Antibody Fv variants against alpha-ribazole phosphatase

The target is alpha-ribazole phosphatase from Erythrobacteraceae: MALILLRHGQPEIAAGICYGRSDVPARALGEGSLRSLVTALPDRFARIDSSPLTRCNALAEQLSAHFDLPIHADPRLMEIDFGNWEMQAWDAIPRGEIDAWAEDVEGARPHGGENVAQMTERVRAYLRDAASCDADILAVTHLGVVRCASAVLGRANPFEIQLGFGQFLTVEPKEAL

Starting Fv, numbered sequentially along each chain: VH: QVQLQESGPGLVKPSETLSLTCTVSGFPVTGYLSHWVRQAPGKGLEWLGVILIPWVKEYNTPFTSRLTISVDTSKNQFSLKLSSVTAADTAVYYCARDKSGAFDHWGQGTLVTVSS VL: EIVLTQSPDFQSVTPKEKVTITCRASQSIGSYLHWYQQKPDQSPKLLIKHATTLASGIPSRFSGSGSGTDFTLTINSLEAEDAATYYCQQYGSAPYTFGQGTKLEIK

In silico complex, binder last:
């Protein structure tokens, strides 16, 4: 079975703003971009899972209509909770807090939200559940989740993974878990 | 005072890797979003990508398979590697600081020519 | 991605005259647009932030207006030193994109 990790569409927020779990909307994919995406995806899925955040749900609704499948919201697919940093420009965040985070990415949470270890564990739990499925799953989610999933599945340099808005990465959790 | 300065080889052979470094002074490289932008001769500006370790790393879509941006905090530098270059990658390369969404300081730029 | 189309591509202008440059976005970007000035053989220089806000050290003869999809840079009394190429740039979402540029020359 394949798990398709699809990044939400282009968010309606200024570049350089930290937004994490803040419920920032995204534009729907245009007709051409949606057609290209659907052509590249498998033609059938057992289900569509989505982060409950609006930017993911908007894309999931377009795909739900195309594949004629309901959306199952799963909060384990949400982006990292950046706590009190959210909706601030990255350069407005106190440098000492950014430095503390950079020195201990897994464990530090100077923002008061969730650290990367906490996020990784909820993503691991999602991947275990996905691995029990015999057919392909489409999961609409965020770049942070894609990177954490890649780390759980033992890929080299998981935080070097690049995925544009509306692009996807295919993983096989049964083979790695 | 805020300064950025690009450095690296000015000539790169086709199919090889273009490698540049931006040395930053007057602010820590970990304090602001760091960008690479390029400009082919006689052409407009093209955004390549951004980094703020440990979390923010985004590349312009045509470059996602060839581009790597990295940071060396001990030297207060960030770097660009662009693999498998062709003549189309000939450009002036700029590093720039992003402050609240604006590129408020730019390096002077360095011309990289891709030629046999 | 968001495409920015500037108009005109080139303009030859007389000192002291008013100059208007437009930038049109392929989709709404709110007010998330900057203007840059680039003189020959120099780095770009930030001119206008967030559609309307003059950057530090920029003369008051420069102004910006617009929102949504249509934006304007105005030079109210052109000076010889304003001969340059002008770029709009959106930051409403990644990837950041630039307009193709407008070159101003002095008659």

All structures and binding outcomes here come from computational predictions, not measurements.

1. Problem: What happens on changing VH tryptophan 55 to valine and VH glutamate 58 to tryptophan? Solution: Predicted affinity is lower than for the start. Originally, VH Trp55 nestles among target Ile80, Phe82, Trp90 and Trp101, while VH Glu58 forms a salt bridge with target Arg7. The candidate cannot be placed reliably, but lost aromatic bulk or lost charge could be responsible.

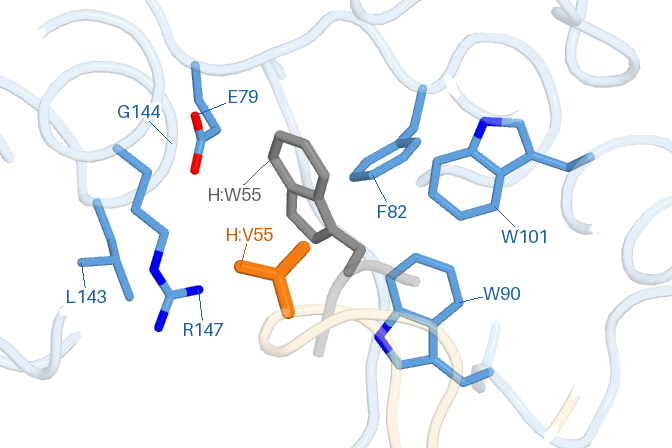
VH tryptophan 55 to valine near target Phe82, Trp90 and Trp101, with the old side chain gray, the new one orange and target residues blue. Dashes in these pictures mark polar contacts in a single prediction; some don't hold up in repeat predictions, and the text doesn't count them.

2. Problem: How do VH leucine 52 to glutamine, VL tyrosine 32 to phenylalanine and VL tyrosine 96 to leucine fare? Solution: They come out far behind the start in the prediction. The original residues rest against target Trp90, Ala14 and Ala15, respectively. Polar glutamine may suit the tryptophan surface poorly, but the new geometry is uncertain and no substitution is isolated.

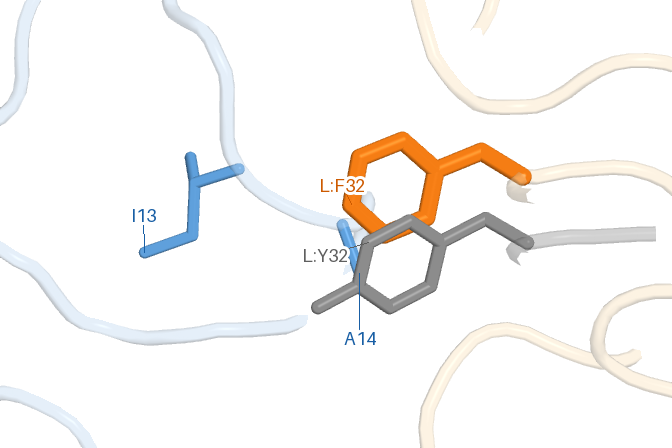
VL tyrosine 32 to phenylalanine beside target Ile13 and Ala14.

3. Problem: What about VH valine 56 to threonine, VH glutamate 58 to tyrosine and VL tyrosine 91 to threonine? Solution: The calculation strongly disfavors this candidate and gives no dependable structure. Removing the charge that pairs with target Arg7 is again a possible cause. So is disturbed packing of VH Val56 against target Trp90, or VL Tyr91 against target Ala14.

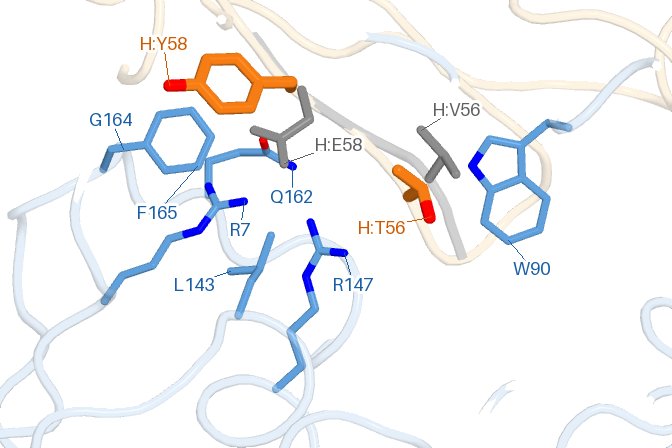
VH glutamate 58 to tyrosine and valine 56 to threonine, overlaid on the earlier pose near target Arg7 and Trp90.

4. Problem: What follows from VH proline 54 to lysine with VH lysine 99 to leucine? Solution: The pair is predicted to diminish binding greatly. VH Pro54 lies against target Trp101, Ala102 and Val105, whereas VH Lys99 only grazes target Asp91. Without a trustworthy new pose, the contacts cannot apportion the loss.

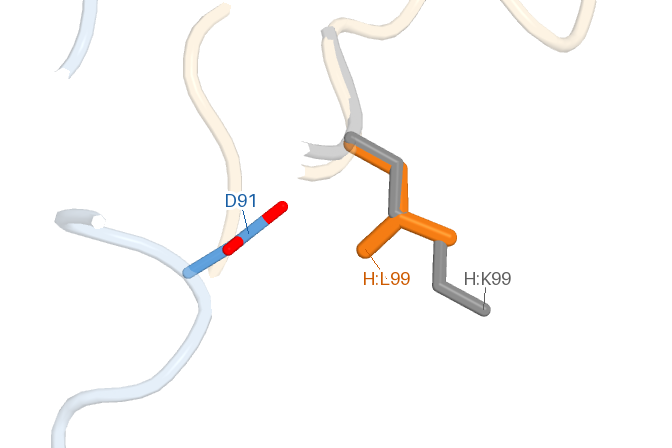
VH lysine 99 to leucine, overlaid on the earlier pose near target Asp91.

5. Problem: How do VL tyrosine 91 to isoleucine and VL serine 93 to asparagine compare with the start? Solution: Predicted affinity is essentially unchanged, and the start is kept. VL Ile91 preserves the main-chain hydrogen bond to target Ala15, which needs no aromatic ring. VL Asn93 still touches target Gln10 but lacks serine's hydrogen bonds to target Gln10 and Pro11, suggesting these are dispensable.

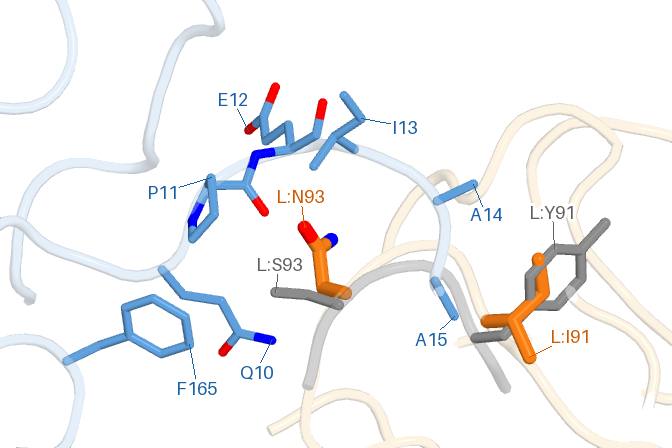
VL serine 93 to asparagine and tyrosine 91 to isoleucine beside target Gln10 through Ala15.

6. Problem: What is the effect of VH serine 100 to aspartate with VH alanine 102 to tyrosine? Solution: The candidate comes out behind in the prediction. VH Ser100 makes a backbone hydrogen bond with target Asp91, and VH Ala102 has no consistent partner. Neighboring aspartates might repel, although the complex is too uncertain to confirm this.

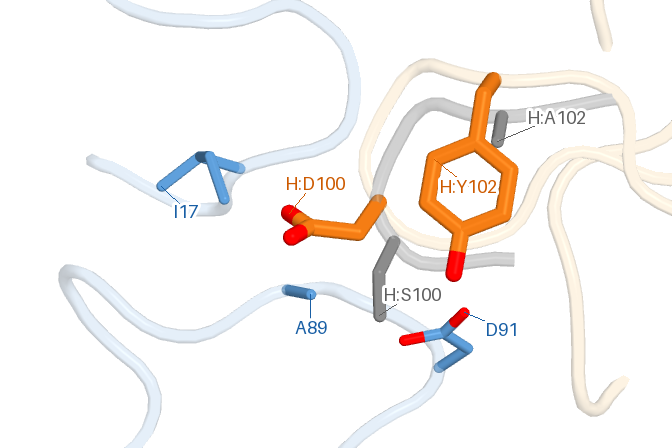
VH serine 100 to aspartate and alanine 102 to tyrosine, overlaid on the earlier pose near target Ala89 and Asp91.

7. Problem: What does VH lysine 99 to glutamate do alone? Solution: It lowers predicted affinity, leaving the start as the best design so far. The charge reverses near target Asp91, but lysine's contact is marginal and glutamate's placement is unresolved, so the cause is unclear.

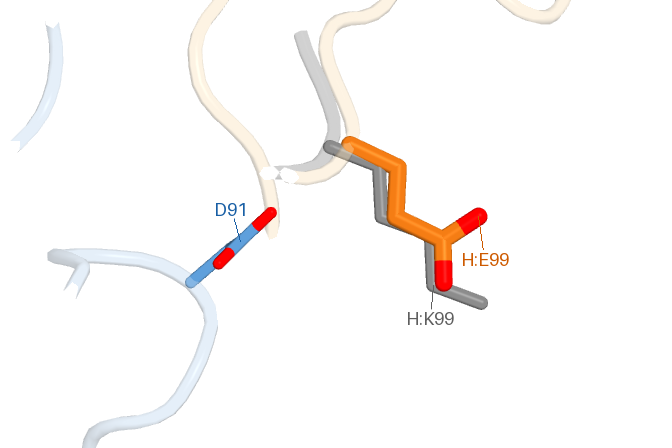
VH lysine 99 to glutamate near target Asp91.

8. Problem: How does VH proline 28 to serine fare? Solution: It is predicted to boost binding and is carried forward. In CDR-H1, proline simply leans on target Arg95, whereas serine forms a hydrogen bond with it. A small hydroxyl group probably complements arginine's hydrogen-bond donors better. VL Glu1 also gains a backbone hydrogen bond with target Gln10.

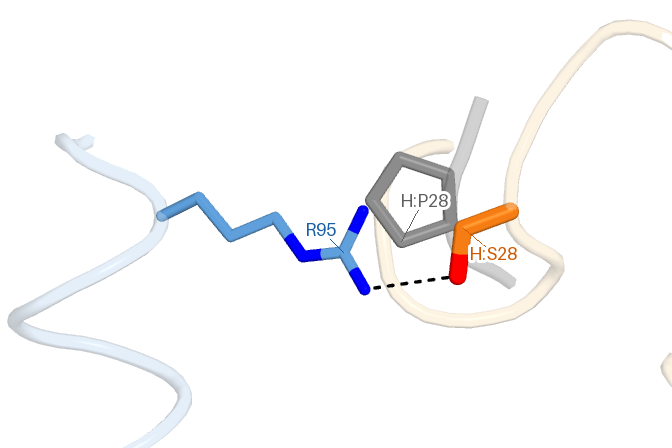
VH proline 28 to serine beside target Arg95.

9. Problem: What results from VH lysine 57 to aspartate, VH aspartate 98 to phenylalanine and VL tyrosine 96 to glutamine? Solution: Predicted affinity is much lower than for the best design so far, and no reliable arrangement emerges. Replacing VH Lys57's salt bridge to target Glu160 with a like charge plausibly hurts, as might losing VL Tyr96's packing on target Ala15. Any relief of repulsion between VH Asp98 and target Asp91 appears insufficient.

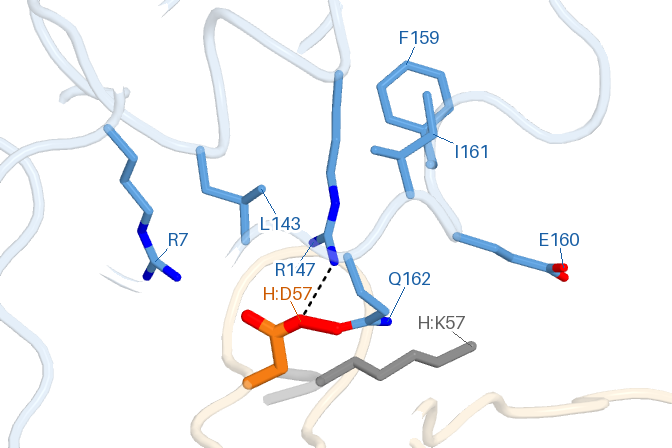
VH lysine 57 to aspartate near target Arg147 and Glu160.

10. Problem: What about VH tyrosine 59 to tryptophan, VH lysine 99 to glutamate and VL serine 93 to glycine? Solution: This candidate comes out far ahead in the prediction, and all three substitutions are kept. VH Trp59 maintains packing on target Gln162, and both it and VH Lys57 gain backbone hydrogen bonds to that residue. VL Gly93 gives up serine's hydrogen bonds, and other VL contacts with target Gln10, Ala14 and Phe165 disappear. The new bonds or glycine's flexibility may help, but neither is isolated. VH Glu99, disfavored alone, may be a passenger or depend on context.

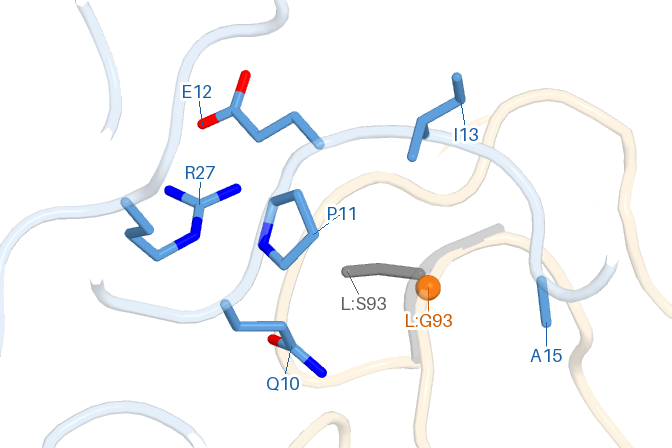
VL serine 93 to glycine near target Gln10, Ile13 and Ala15.

11. Problem: How do VH serine 28 to glutamine, VH lysine 57 to tyrosine and VH tryptophan 59 to threonine perform? Solution: They are heavily disfavored by the calculation against the best design so far. VH Gln28 loses hold of target Arg95, VH Tyr57 touches target Glu160 without a salt bridge, and the backbone bonds to target Gln162 vanish. The remaining packing apparently cannot replace these polar interactions.

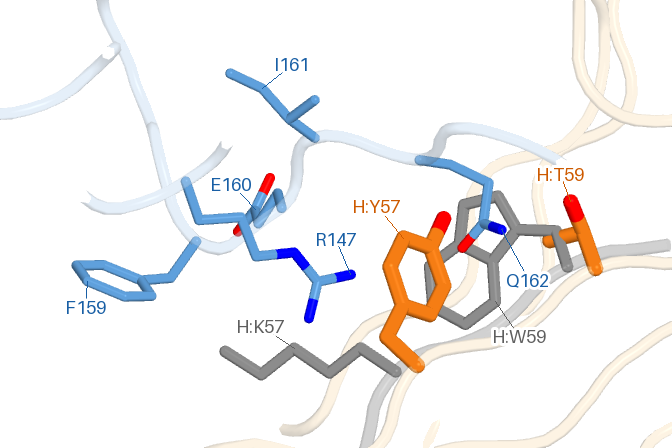
VH lysine 57 to tyrosine and tryptophan 59 to threonine near target Glu160 and Gln162.

12. Problem: What happens with VH proline 54 to lysine and VH tryptophan 59 to tyrosine? Solution: Predicted affinity is higher, making this the best design so far. VH Lys54 retains only target Val105, but VH Ile53 takes over target Trp101 and Ala102, and VH Leu52 reaches target Ile98. VH Trp55 leaves target Ile80, Phe82 and Trp90, while VH Tyr59 touches target Gln162 without the backbone bond. Repacking of CDR-H2 may explain the gain, though the same lysine in candidate 4 suggests that context matters.

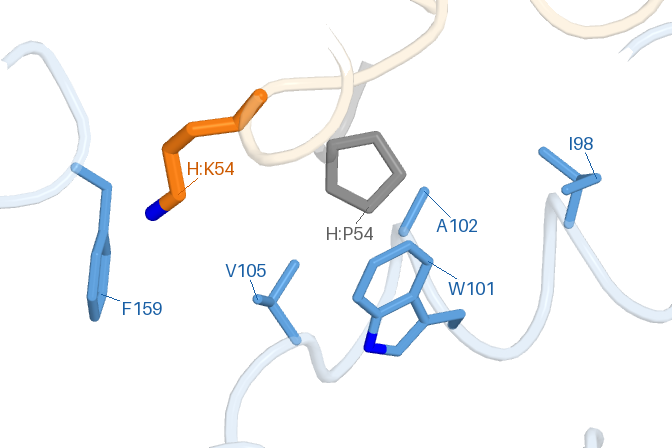
VH proline 54 to lysine near target Trp101, Ala102 and Val105.

13. Problem: What follows from VL tyrosine 91 to asparagine with VL glycine 92 to glutamate? Solution: The pair is predicted to diminish binding and is dropped. Both new residues form main-chain hydrogen bonds with target Ala15, yet VL Gln27 loses target Arg27 and VL Ala94 loses target Phe165. These losses may outweigh added VH contacts with target Met119, Glu160 and Gln162.

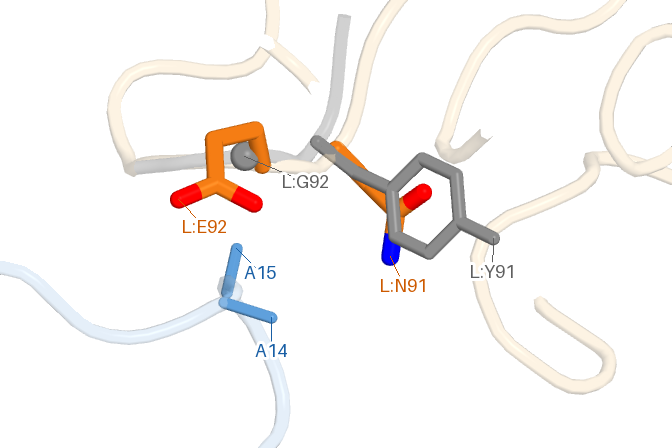
VL glycine 92 to glutamate and tyrosine 91 to asparagine beside target Ala14 and Ala15.

14. Problem: How do VH lysine 54 to glutamine, VH tyrosine 59 to phenylalanine and VL tyrosine 91 to arginine fare? Solution: In the prediction they fall far behind the best design so far. VH Gln54 meets target Phe159 instead of Val105, VH Phe59 stays against target Gln162, and VL Arg91 touches target Ala15 without the main-chain bond. VL packing on target Arg27 and Phe165 is again lost, which may contribute.

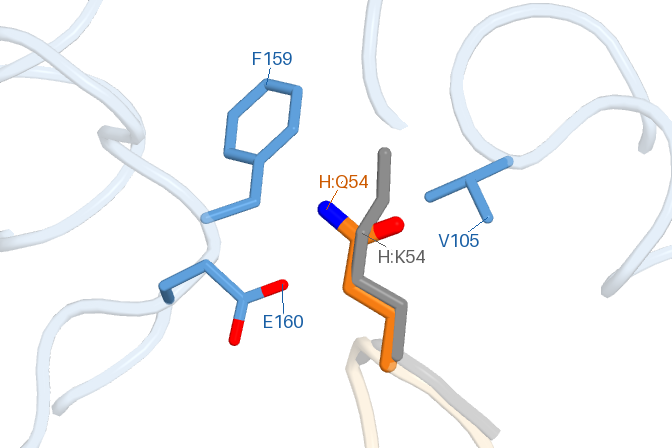
VH lysine 54 to glutamine near target Val105 and Phe159.

Candidate 12 is the best overall, with much higher predicted affinity than the start. It carries VH Ser28, Lys54 and Glu99, plus VL Gly93: VH: QVQLQESGPGLVKPSETLSLTCTVSGFSVTGYLSHWVRQAPGKGLEWLGVILIKWVKEYNTPFTSRLTISVDTSKNQFSLKLSSVTAADTAVYYCARDESGAFDHWGQGTLVTVSS VL: EIVLTQSPDFQSVTPKEKVTITCRASQSIGSYLHWYQQKPDQSPKLLIKHATTLASGIPSRFSGSGSGTDFTLTINSLEAEDAATYYCQQYGGAPYTFGQGTKLEIK

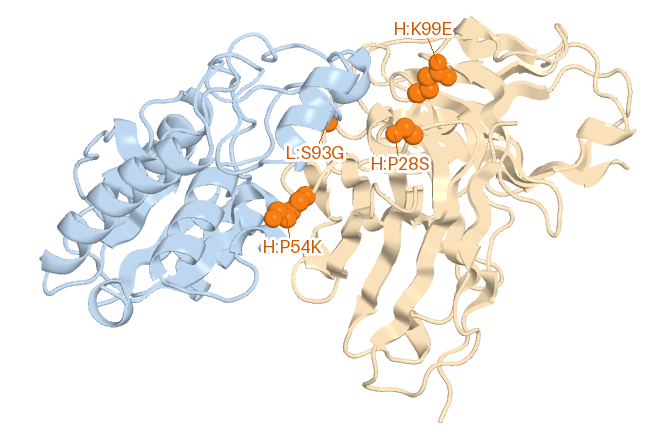
The final complex, with the target pale blue, the binder pale orange and side chains that differ from the start as orange spheres.

Against this target, the predictions favor an interface built around CDR-H2. Hydrophobic VH Leu52, Ile53, Trp55 and Val56 cover the region around target Trp90 and Trp101. Beside them, positive VH Lys57 pairs with target Glu160, negative VH Glu58 pairs with target Arg7, and tyrosine or tryptophan at VH 59 meets target Gln162. A small hydrogen-bonding serine at VH 28, facing target Arg95, is the only substitution favored in isolation.

The favored designs also keep VH Ser100 at target Asp91, the VL 91 backbone at target Ala15, VL Gln27 at target Arg27 and small VL Ala94 at target Phe165. The predictions argue against shrinking VH Trp55, removing either salt bridge, making the hydrophobic patch polar or placing an acid at VH 100, although each of these cautions rests on combined substitutions.